# Reading a minibinder interface, mutation by mutation

The starting design is a 94-residue minibinder that lays a helix and a strand against its target, a transcriptional regulator from Cyanobacteriota.

Starting design: ESDSLEPLLEFTFDVDDDNSKKFFKLLDIVLKQFGTFASVTFTINNDDKYTLTLYGSEEFLPFFKENFADVEFGDIDDDIEKFEEIFEEYERRQ

Target: MDDLDSKILETLMTDGRITWSDLASQCGVSSPAIGERVRRLEKRGIIQGYGVVVDPVQLGYDITAFVTVVLEHPNYRQDFLDYVQITSAIQECHHVAGDGDYLLKVRCSRMADLERILSEEIKGLPGILQTKTSIALSTVKETTALAV

The two are predicted to dock like this:
């Protein structure tokens, strides 16, 4: 990945609707050169896709919670991961080192939703030893952008 | 050690399906009323026990210690009422 690729990625991460013409102008190359570079970054999987960033609170998602999950034994891992994959309220699931096995980012509308997710759905899975939850009072910074 | 990380309150409930909903009602009350001056975490264990841990801010701690330090917690119906009283008293003094 060279300096042009980095500039393309930086620009797309901040302005995903930029035209190839404008991006080419900023990078000092032709529009066809931009198109070929972007296509290559997509084919290599460096660009995984395009999406819109939304304000969860304006969409009624008033609760953000971070949940540490401890499994009784690794044999229960797949049942837990299958639940994670189908549960839209779980935006992130990380296999972590330290106190616990997984860290979840949960986003939902009301406390009743959080109760259902934690007390019925997760607790109902086989082999859940413990969950520990911290509810975010506010989200000060949240971004997918990377320095390149 | 204890001064920087000591909880204001820590208590445990035995939980069935009905008490689970009451516990989350308590959380809603605490976060809406105390969220700017208290921090909350909770655990759910596989033995049907929920543990709530509350940390107080420097502005809330003196009020709580003066007025409610001897209040017993651990019965979720009573605790909902206790937290409502604590909040009403705190607001009255502001």
């Amino acid at each position: 990945m060279d300096d042009l690729d980095s500039k393309i990625l930086e620009t797309l991460m901040t302005d995903g609707r930029i035209t190839w013409s404008d991006l080419a102008s900023q990078c000092g190359v032709s529009s066809p050169a931009i198109g070929e570079r972007v296509r290559r970054l997509e084919k290599r999987g460096i660009i995984q896709g395009y999406g819109v960033v939304v304000d969860p609170v304006q969409l009624g998602y008033d609760i953000t919670a971070f949940v540490t999950v401890v499994l009784e034994h690794p044999n229960y891992r797949q049942d837990f991961l299958d639940y994670v994959q189908i549960t839209s309220a779980i935006q992130e699931c990380h296999h972590v080192a330290g106190d616990g096995d997984y860290l979840l980012k949960v986003r939902c509308s009301r406390m009743a939703d959080l109760e259902r997710i934690l007390s019925e759905e997760i607790k109902g899975l086989p082999g859940i030893l413990q969950t520990k939850t911290s509810i975010a009072l506010s989200t000060v910074k949240e971004t997918t952008a990377l320095a390149v | 050690e204890s001064d920087s990380l000591e909880p204001l309150l820590e208590f445990t409930f035995d939980v069935d399906d009905d008490n689970s909903k009451k516990f989350f009602k308590l959380l809603d009350i605490v976060l809406k009323q105390f969220g700017t001056f208290a921090s909350v975490t909770f655990t759910i264990n596989n033995d049907d026990k929920y543990t709530l841990t509350l940390y107080g801010s420097e502005e809330f701690l003196p009020f709580f210690k003066e007025n409610f330090a001897d209040v017993e917690f651990g019965d979720i119906d009573d605790d909902i009422e206790k937290f409502e009283e604590i909040f009403e008293e705190y607001e009255r003094r502001q």

The binder's second strand and the following loop pair with a target strand: binder Phe42, Ile44 and Asn46 make backbone hydrogen bonds to target Thr133, Thr131 and Leu129, respectively. Alongside, the binder's first helix rests Phe24 against Met111, Leu114, Glu115 and Leu118 on a target helix.

All structures here, and all verdicts on whether binding rises, falls or stays level, are computed rather than measured. Each variant mutates the working design, meaning the best binder so far.

## The paired strand and its neighbours

Would I regret ordering p.Phe24Trp, p.Phe42His and p.Ile44Glu together?

Result: Probably; predicted binding gets worse. All three original side chains touch target Leu118, and none of their replacements does. Binder His42 also loses target Ile135. Binder Glu44 gains a hydrogen bond to target Ser119 and a salt bridge to Lys123, but these apparently cannot repay the lost hydrophobic packing.

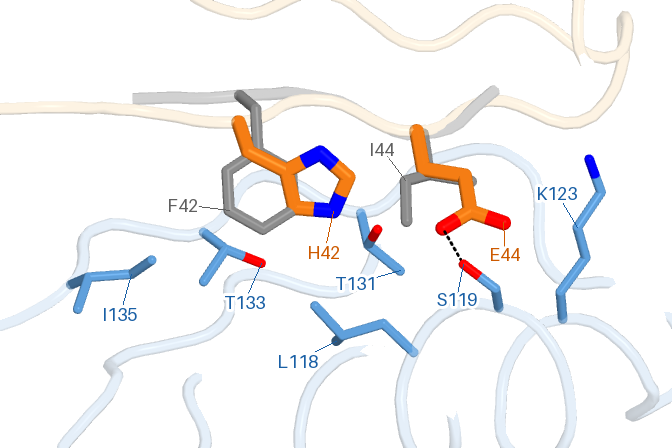
Binder p.Ile44Glu and p.Phe42His near target Leu118, Lys123 and Ile135, with old side chains gray, new ones orange and target residues blue. Each close-up shows one of several predicted models, with close polar atoms joined by dashes; some don't hold up in repeat predictions, and the text doesn't count them.

Can you tell me if p.Phe24Glu, p.Phe42Gln and p.Ile44Val compromise binding?

Result: Yes, predicted binding is severely compromised. The binder cannot be placed reliably, so there are no new contacts to read. Swapping two aromatic rings for polar groups plausibly strips the hydrophobic cover from target Leu118, though no single mutation can be blamed.

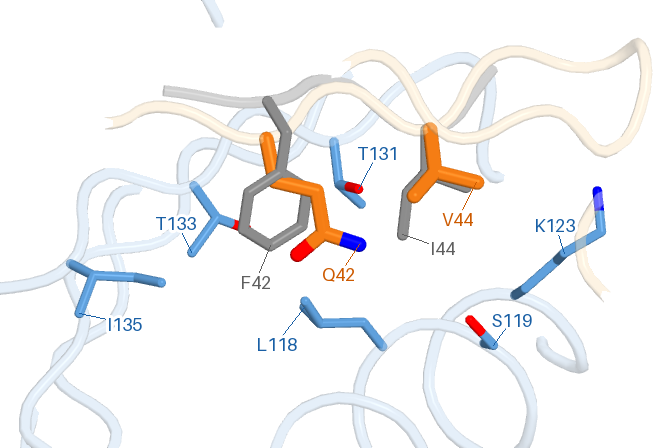
Binder p.Phe42Gln and p.Ile44Val with target Leu118, Lys123, Thr133 and Ile135.

With p.Ile44Gln alone, does the binder become less sticky toward the target?

Result: Yes, it is predicted to be less sticky. Binder Gln44 keeps the backbone pairing and adds hydrogen bonds to target Ser119 and Thr131, but gives up packing against Leu118 and Lys123. Binder Thr43 also loses target Lys132. This spot seems to value a nonpolar side chain above extra hydrogen bonds.

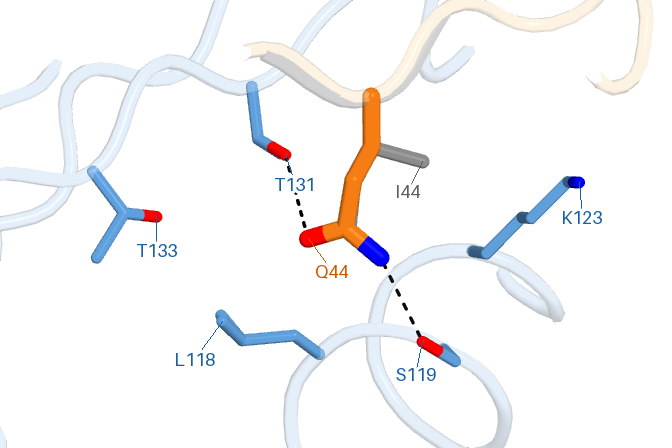
Binder p.Ile44Gln among target Leu118, Ser119, Lys123 and Thr131.

How does a variant with p.Ala38Trp, p.Asn45Leu and p.Asn46His compare with the working design in affinity?

Result: It matches closely in predicted affinity and is not kept. Binder Ala38 only grazes target Leu137, and the larger tryptophan finds no lasting partner. Binder Leu45 packs against target Gln130 in place of a hydrogen bond, while binder His46 trades a hydrogen bond with target Glu72 for another to the Leu129 backbone. These exchanges may simply balance.

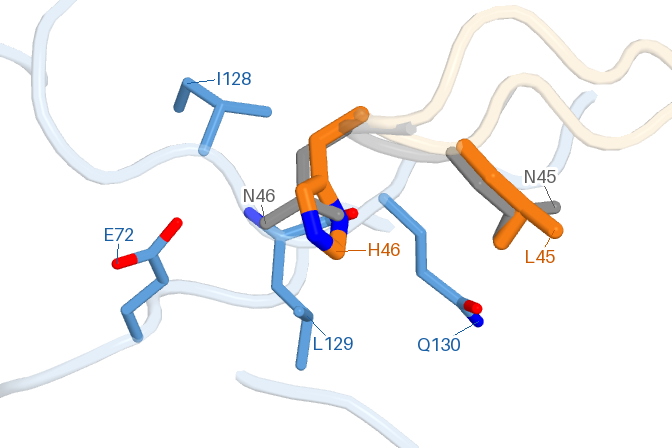
Binder p.Asn46His and p.Asn45Leu beside target Glu72, Leu129 and Gln130.

Do p.Thr41Arg and p.Ile44Val reduce how well the binder holds on?

Result: Yes, the predicted hold is greatly reduced. In the working design, binder Thr41 lies against target Ser134, and binder Ile44 against target Leu118 and Lys123. A long, charged arginine and a shorter valine might unsettle the strand, but no trustworthy bound structure emerges to show how.

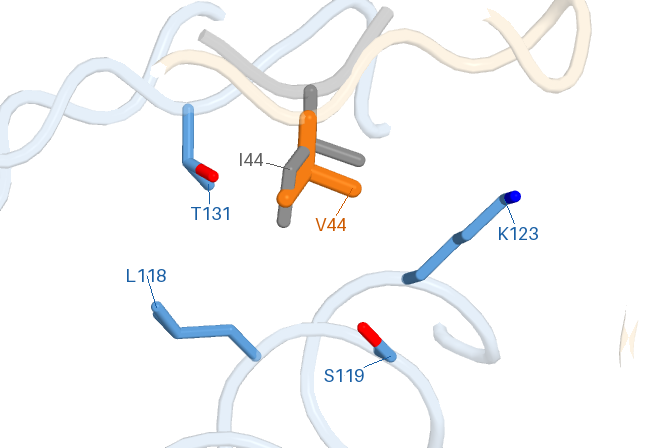
Binder p.Ile44Val with target Leu118, Ser119, Lys123 and Thr131.

Is p.Ile44Leu something I'd regret ordering?

Result: Probably; computed binding gets worse. Leucine keeps target Lys123 and the backbone bond to Thr131 but misses Leu118, and binder Thr43 loses target Lys132. Leucine and isoleucine are equal in size, so shape seems to matter: isoleucine branches next to the backbone, which generally suits a strand.

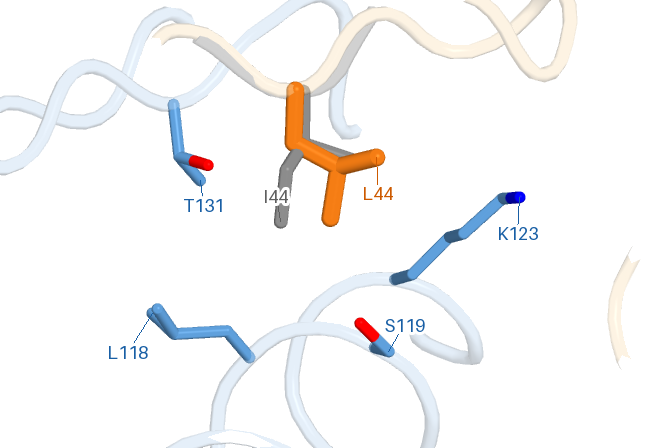
Binder p.Ile44Leu near target Leu118, Lys123 and Thr131.

Does combining p.Ile44Val with p.Asp48Thr compromise binding?

Result: No, predicted binding is about the same, and the working design stays. Binder Val44 touches target Lys123 but not Leu118, and Thr48, on the binder's third strand, drops the salt bridge to that lysine. Binder Asn45 and Asp47 gain backbone hydrogen bonds to target Lys123, perhaps compensating. Valine, branched like isoleucine, is tolerated at least in this pairing.

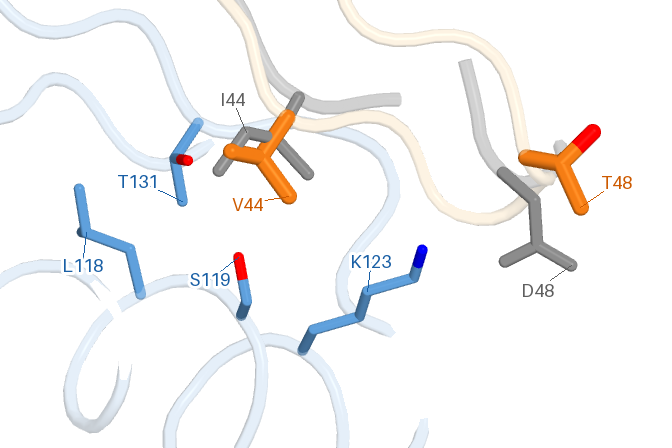
Binder p.Ile44Val and p.Asp48Thr around target Leu118, Ser119 and Lys123.

## The first helix, the strand and its loop

With p.Asp28Glu, does the binder become less sticky?

Result: No, it is predicted to become stickier, and this variant becomes the working design. Both acids, on the binder's first helix, rest against target Met111, while binder Lys21 now also packs against target Glu115. Glutamate keeps the charge and adds a methylene group, which may let the helix settle more snugly.

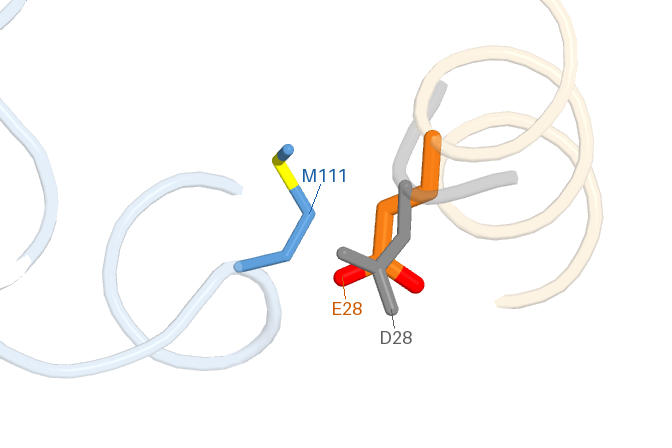
Binder p.Asp28Glu beside target Met111.

How does p.Ile44Ala with p.Asn46His compare with the working design?

Result: It falls short in predicted affinity. Binder Ala44 keeps its backbone bond but reaches neither target Leu118 nor Lys123, and binder His46 loses target Glu72. Binder Lys21, Phe42 and Thr43 shed packing too. Since His46 appears earlier in a neutral variant, the small alanine is the likelier cause.

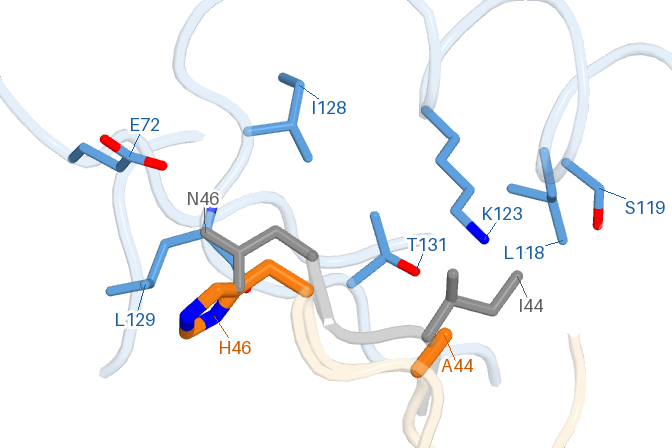
Binder p.Ile44Ala and p.Asn46His with target Glu72, Leu118, Lys123 and Leu129.

Do p.Phe24Met, p.Leu31Tyr and p.Ile44Val loosen the binder's hold?

Result: Yes, the modelled hold is far weaker, and the binder's placement becomes uncertain. Methionine removes the ring that lies against the target helix, while tyrosine puts a bulkier, partly polar group where binder Leu31 meets target Ile135. Either could spoil the fit, and the valine may contribute.

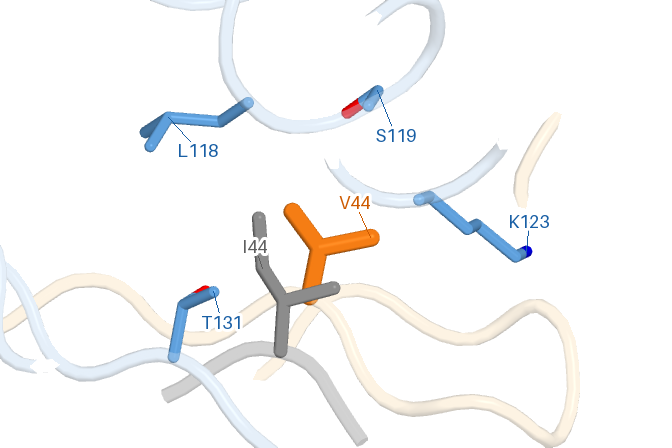
Binder p.Ile44Val alongside target Leu118, Lys123 and Thr131.

Would I regret ordering p.Pro7Ser with p.Asn46Lys?

Result: No, predicted binding improves, and both mutations join the working design. In the binder's loop, Lys46 replaces a hydrogen bond to target Glu72 with a salt bridge and packing, while keeping its contacts with target Leu129. Charge pairing is an appealing explanation. Binder position 7, on the first strand, has no lasting target contact either way, but could act through the fold.

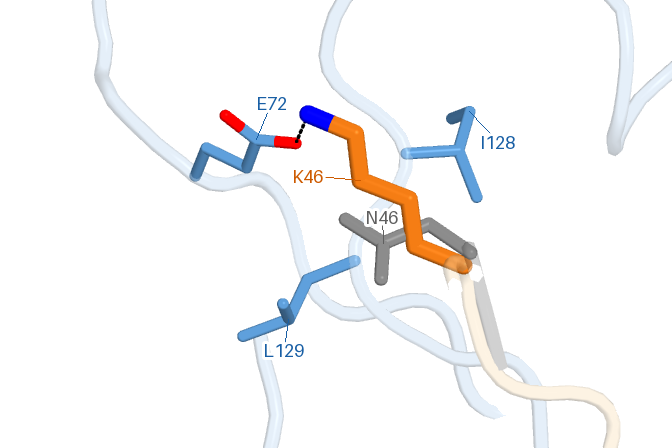
Binder p.Asn46Lys near target Glu72, Ile128 and Leu129.

Can you tell me if p.Phe42Ile and p.Lys46Ile compromise binding?

Result: Yes, binding is predicted to suffer. Binder Ile42 loses the ring's packing against target Leu118, Thr133 and Ile135, and binder Ile46 cannot form the salt bridge to target Glu72. Binder Ile44 loses its packing as well. The backbone bonds survive and binder Ser20 gains a hydrogen bond to target Ser119, but that seems too little to compensate.

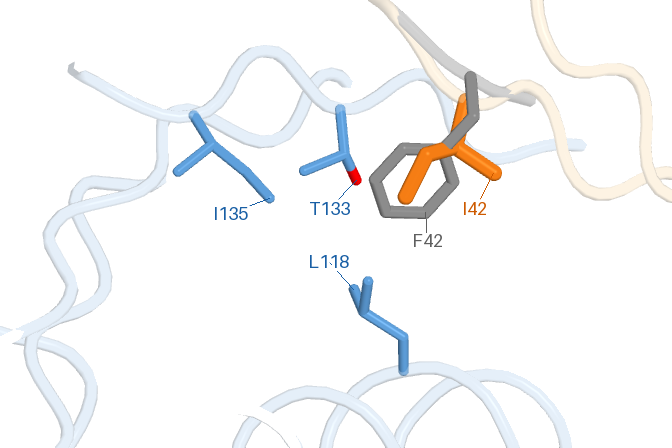
Binder p.Phe42Ile with target Leu118, Thr133 and Ile135.

With p.Phe13Ile and p.Glu28Lys, is the binder less sticky?

Result: Yes, it is expected to be less sticky. Binder Lys28 only brushes target Met111, and binder Lys21 loses both its packing against target Glu115 and its salt bridge to Glu120. Reversing the charge may shift the helix. Binder position 13, on the first strand, has no regular target contact, though losing its ring could disturb the fold.

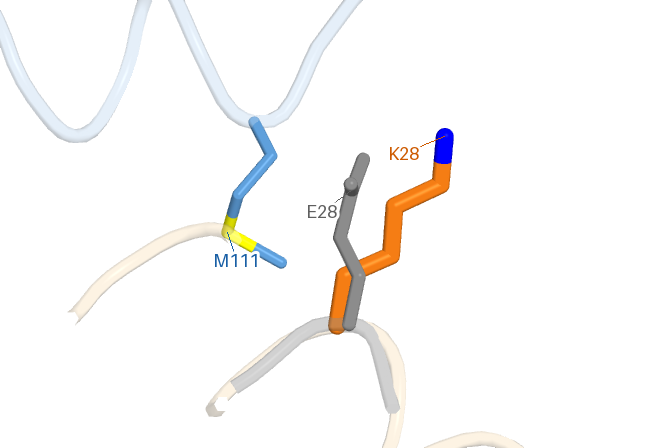
Binder p.Glu28Lys beside target Met111.

## The interface rim and the scaffold behind it

How does a variant with p.Phe34Lys, p.Thr41Glu and p.Asn45Asp compare in affinity?

Result: It is predicted to outperform the working design and takes its place. Binder loop position 34 engages the target neither before nor after. Binder Glu41 merely skims target Lys132, Thr133 and Ser134, where threonine packs against Ser134, and binder Asp45 keeps the hydrogen bond to target Gln130. Binder Lys46 even loses its packing against target Glu72. The contacts do not explain this gain.

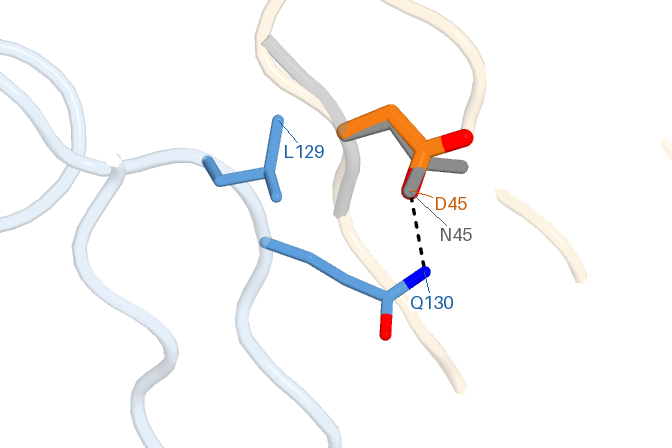
Binder p.Asn45Asp next to target Leu129 and Gln130.

Does p.Glu89Lys reduce how well the binder holds on?

Result: No, the predicted hold is essentially unaffected, and the mutation is not kept. Position 89 lies on the binder's third helix, where neither side chain engages the target, which probably explains why reversing its charge matters little.

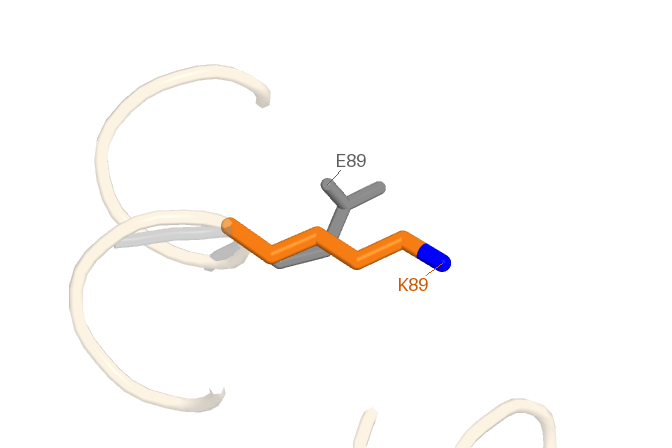
Binder p.Glu89Lys, with no target residue near enough to draw.

Is p.Phe73Ser with p.Glu89Lys something I'd regret ordering?

Result: Probably; predicted binding gets worse. Neither position has a lasting target contact before or after, and binder Glu41 actually gains a salt bridge to target Lys132, so the interface offers no explanation. Because p.Glu89Lys alone is neutral, suspicion falls on losing binder Phe73, a loop residue whose ring may support the fold.

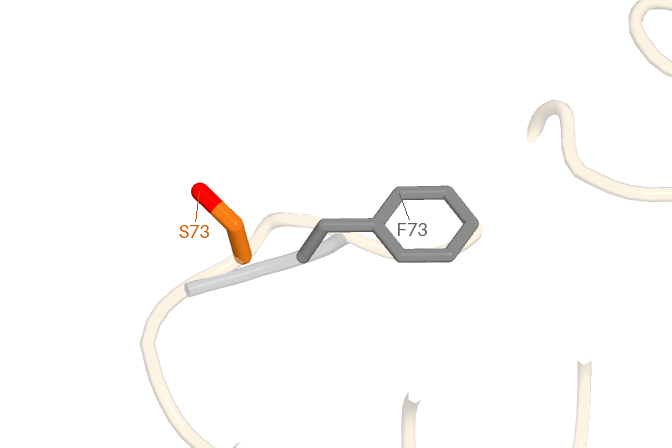
Binder p.Phe73Ser, with no target residue near enough to draw.

## The whole interface

The best design overall carries p.Pro7Ser, p.Asp28Glu, p.Phe34Lys, p.Thr41Glu, p.Asn45Asp and p.Asn46Lys. It is predicted to bind far better than the starting design, and its interface is modelled with confidence.

Final design: ESDSLESLLEFTFDVDDDNSKKFFKLLEIVLKQKGTFASVEFTIDKDDKYTLTLYGSEEFLPFFKENFADVEFGDIDDDIEKFEEIFEEYERRQ

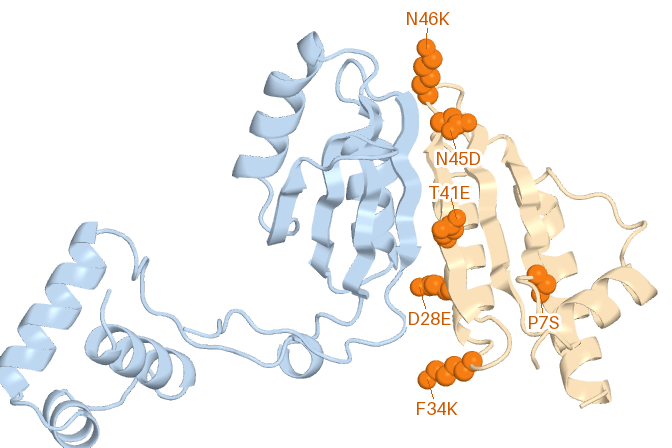
The final complex, with the target pale blue, the binder pale orange and side chains that differ from the start as orange spheres.

The predictions favor a binder that pairs its backbone with target Leu129, Thr131 and Thr133 while covering the hydrophobic surface around Met111, Leu118 and Ile135. On the binder, that means phenylalanine at 24 and 42 and leucine at 31, although these are only ever changed in combinations. The evidence is most direct at binder position 44, where isoleucine beats both glutamine and leucine.

Around this core, the predictions favor binder Glu28 over aspartate against target Met111. They also favor designs with binder Lys46 facing target Glu72 and binder Asp45 at target Gln130, though both arrive with other mutations. Binder Ser20 and Lys21 meet target Glu115, while binder Asp48 and Tyr50 complete the polar rim at target Lys123 and Ser119.

The predictions argue against polar or very small side chains in the core, even when polar ones add hydrogen bonds. More tentatively, they discourage lysine at binder position 28, arginine at 41, and removing the binder's aromatic Phe13 or Phe73 merely because they lie outside the interface.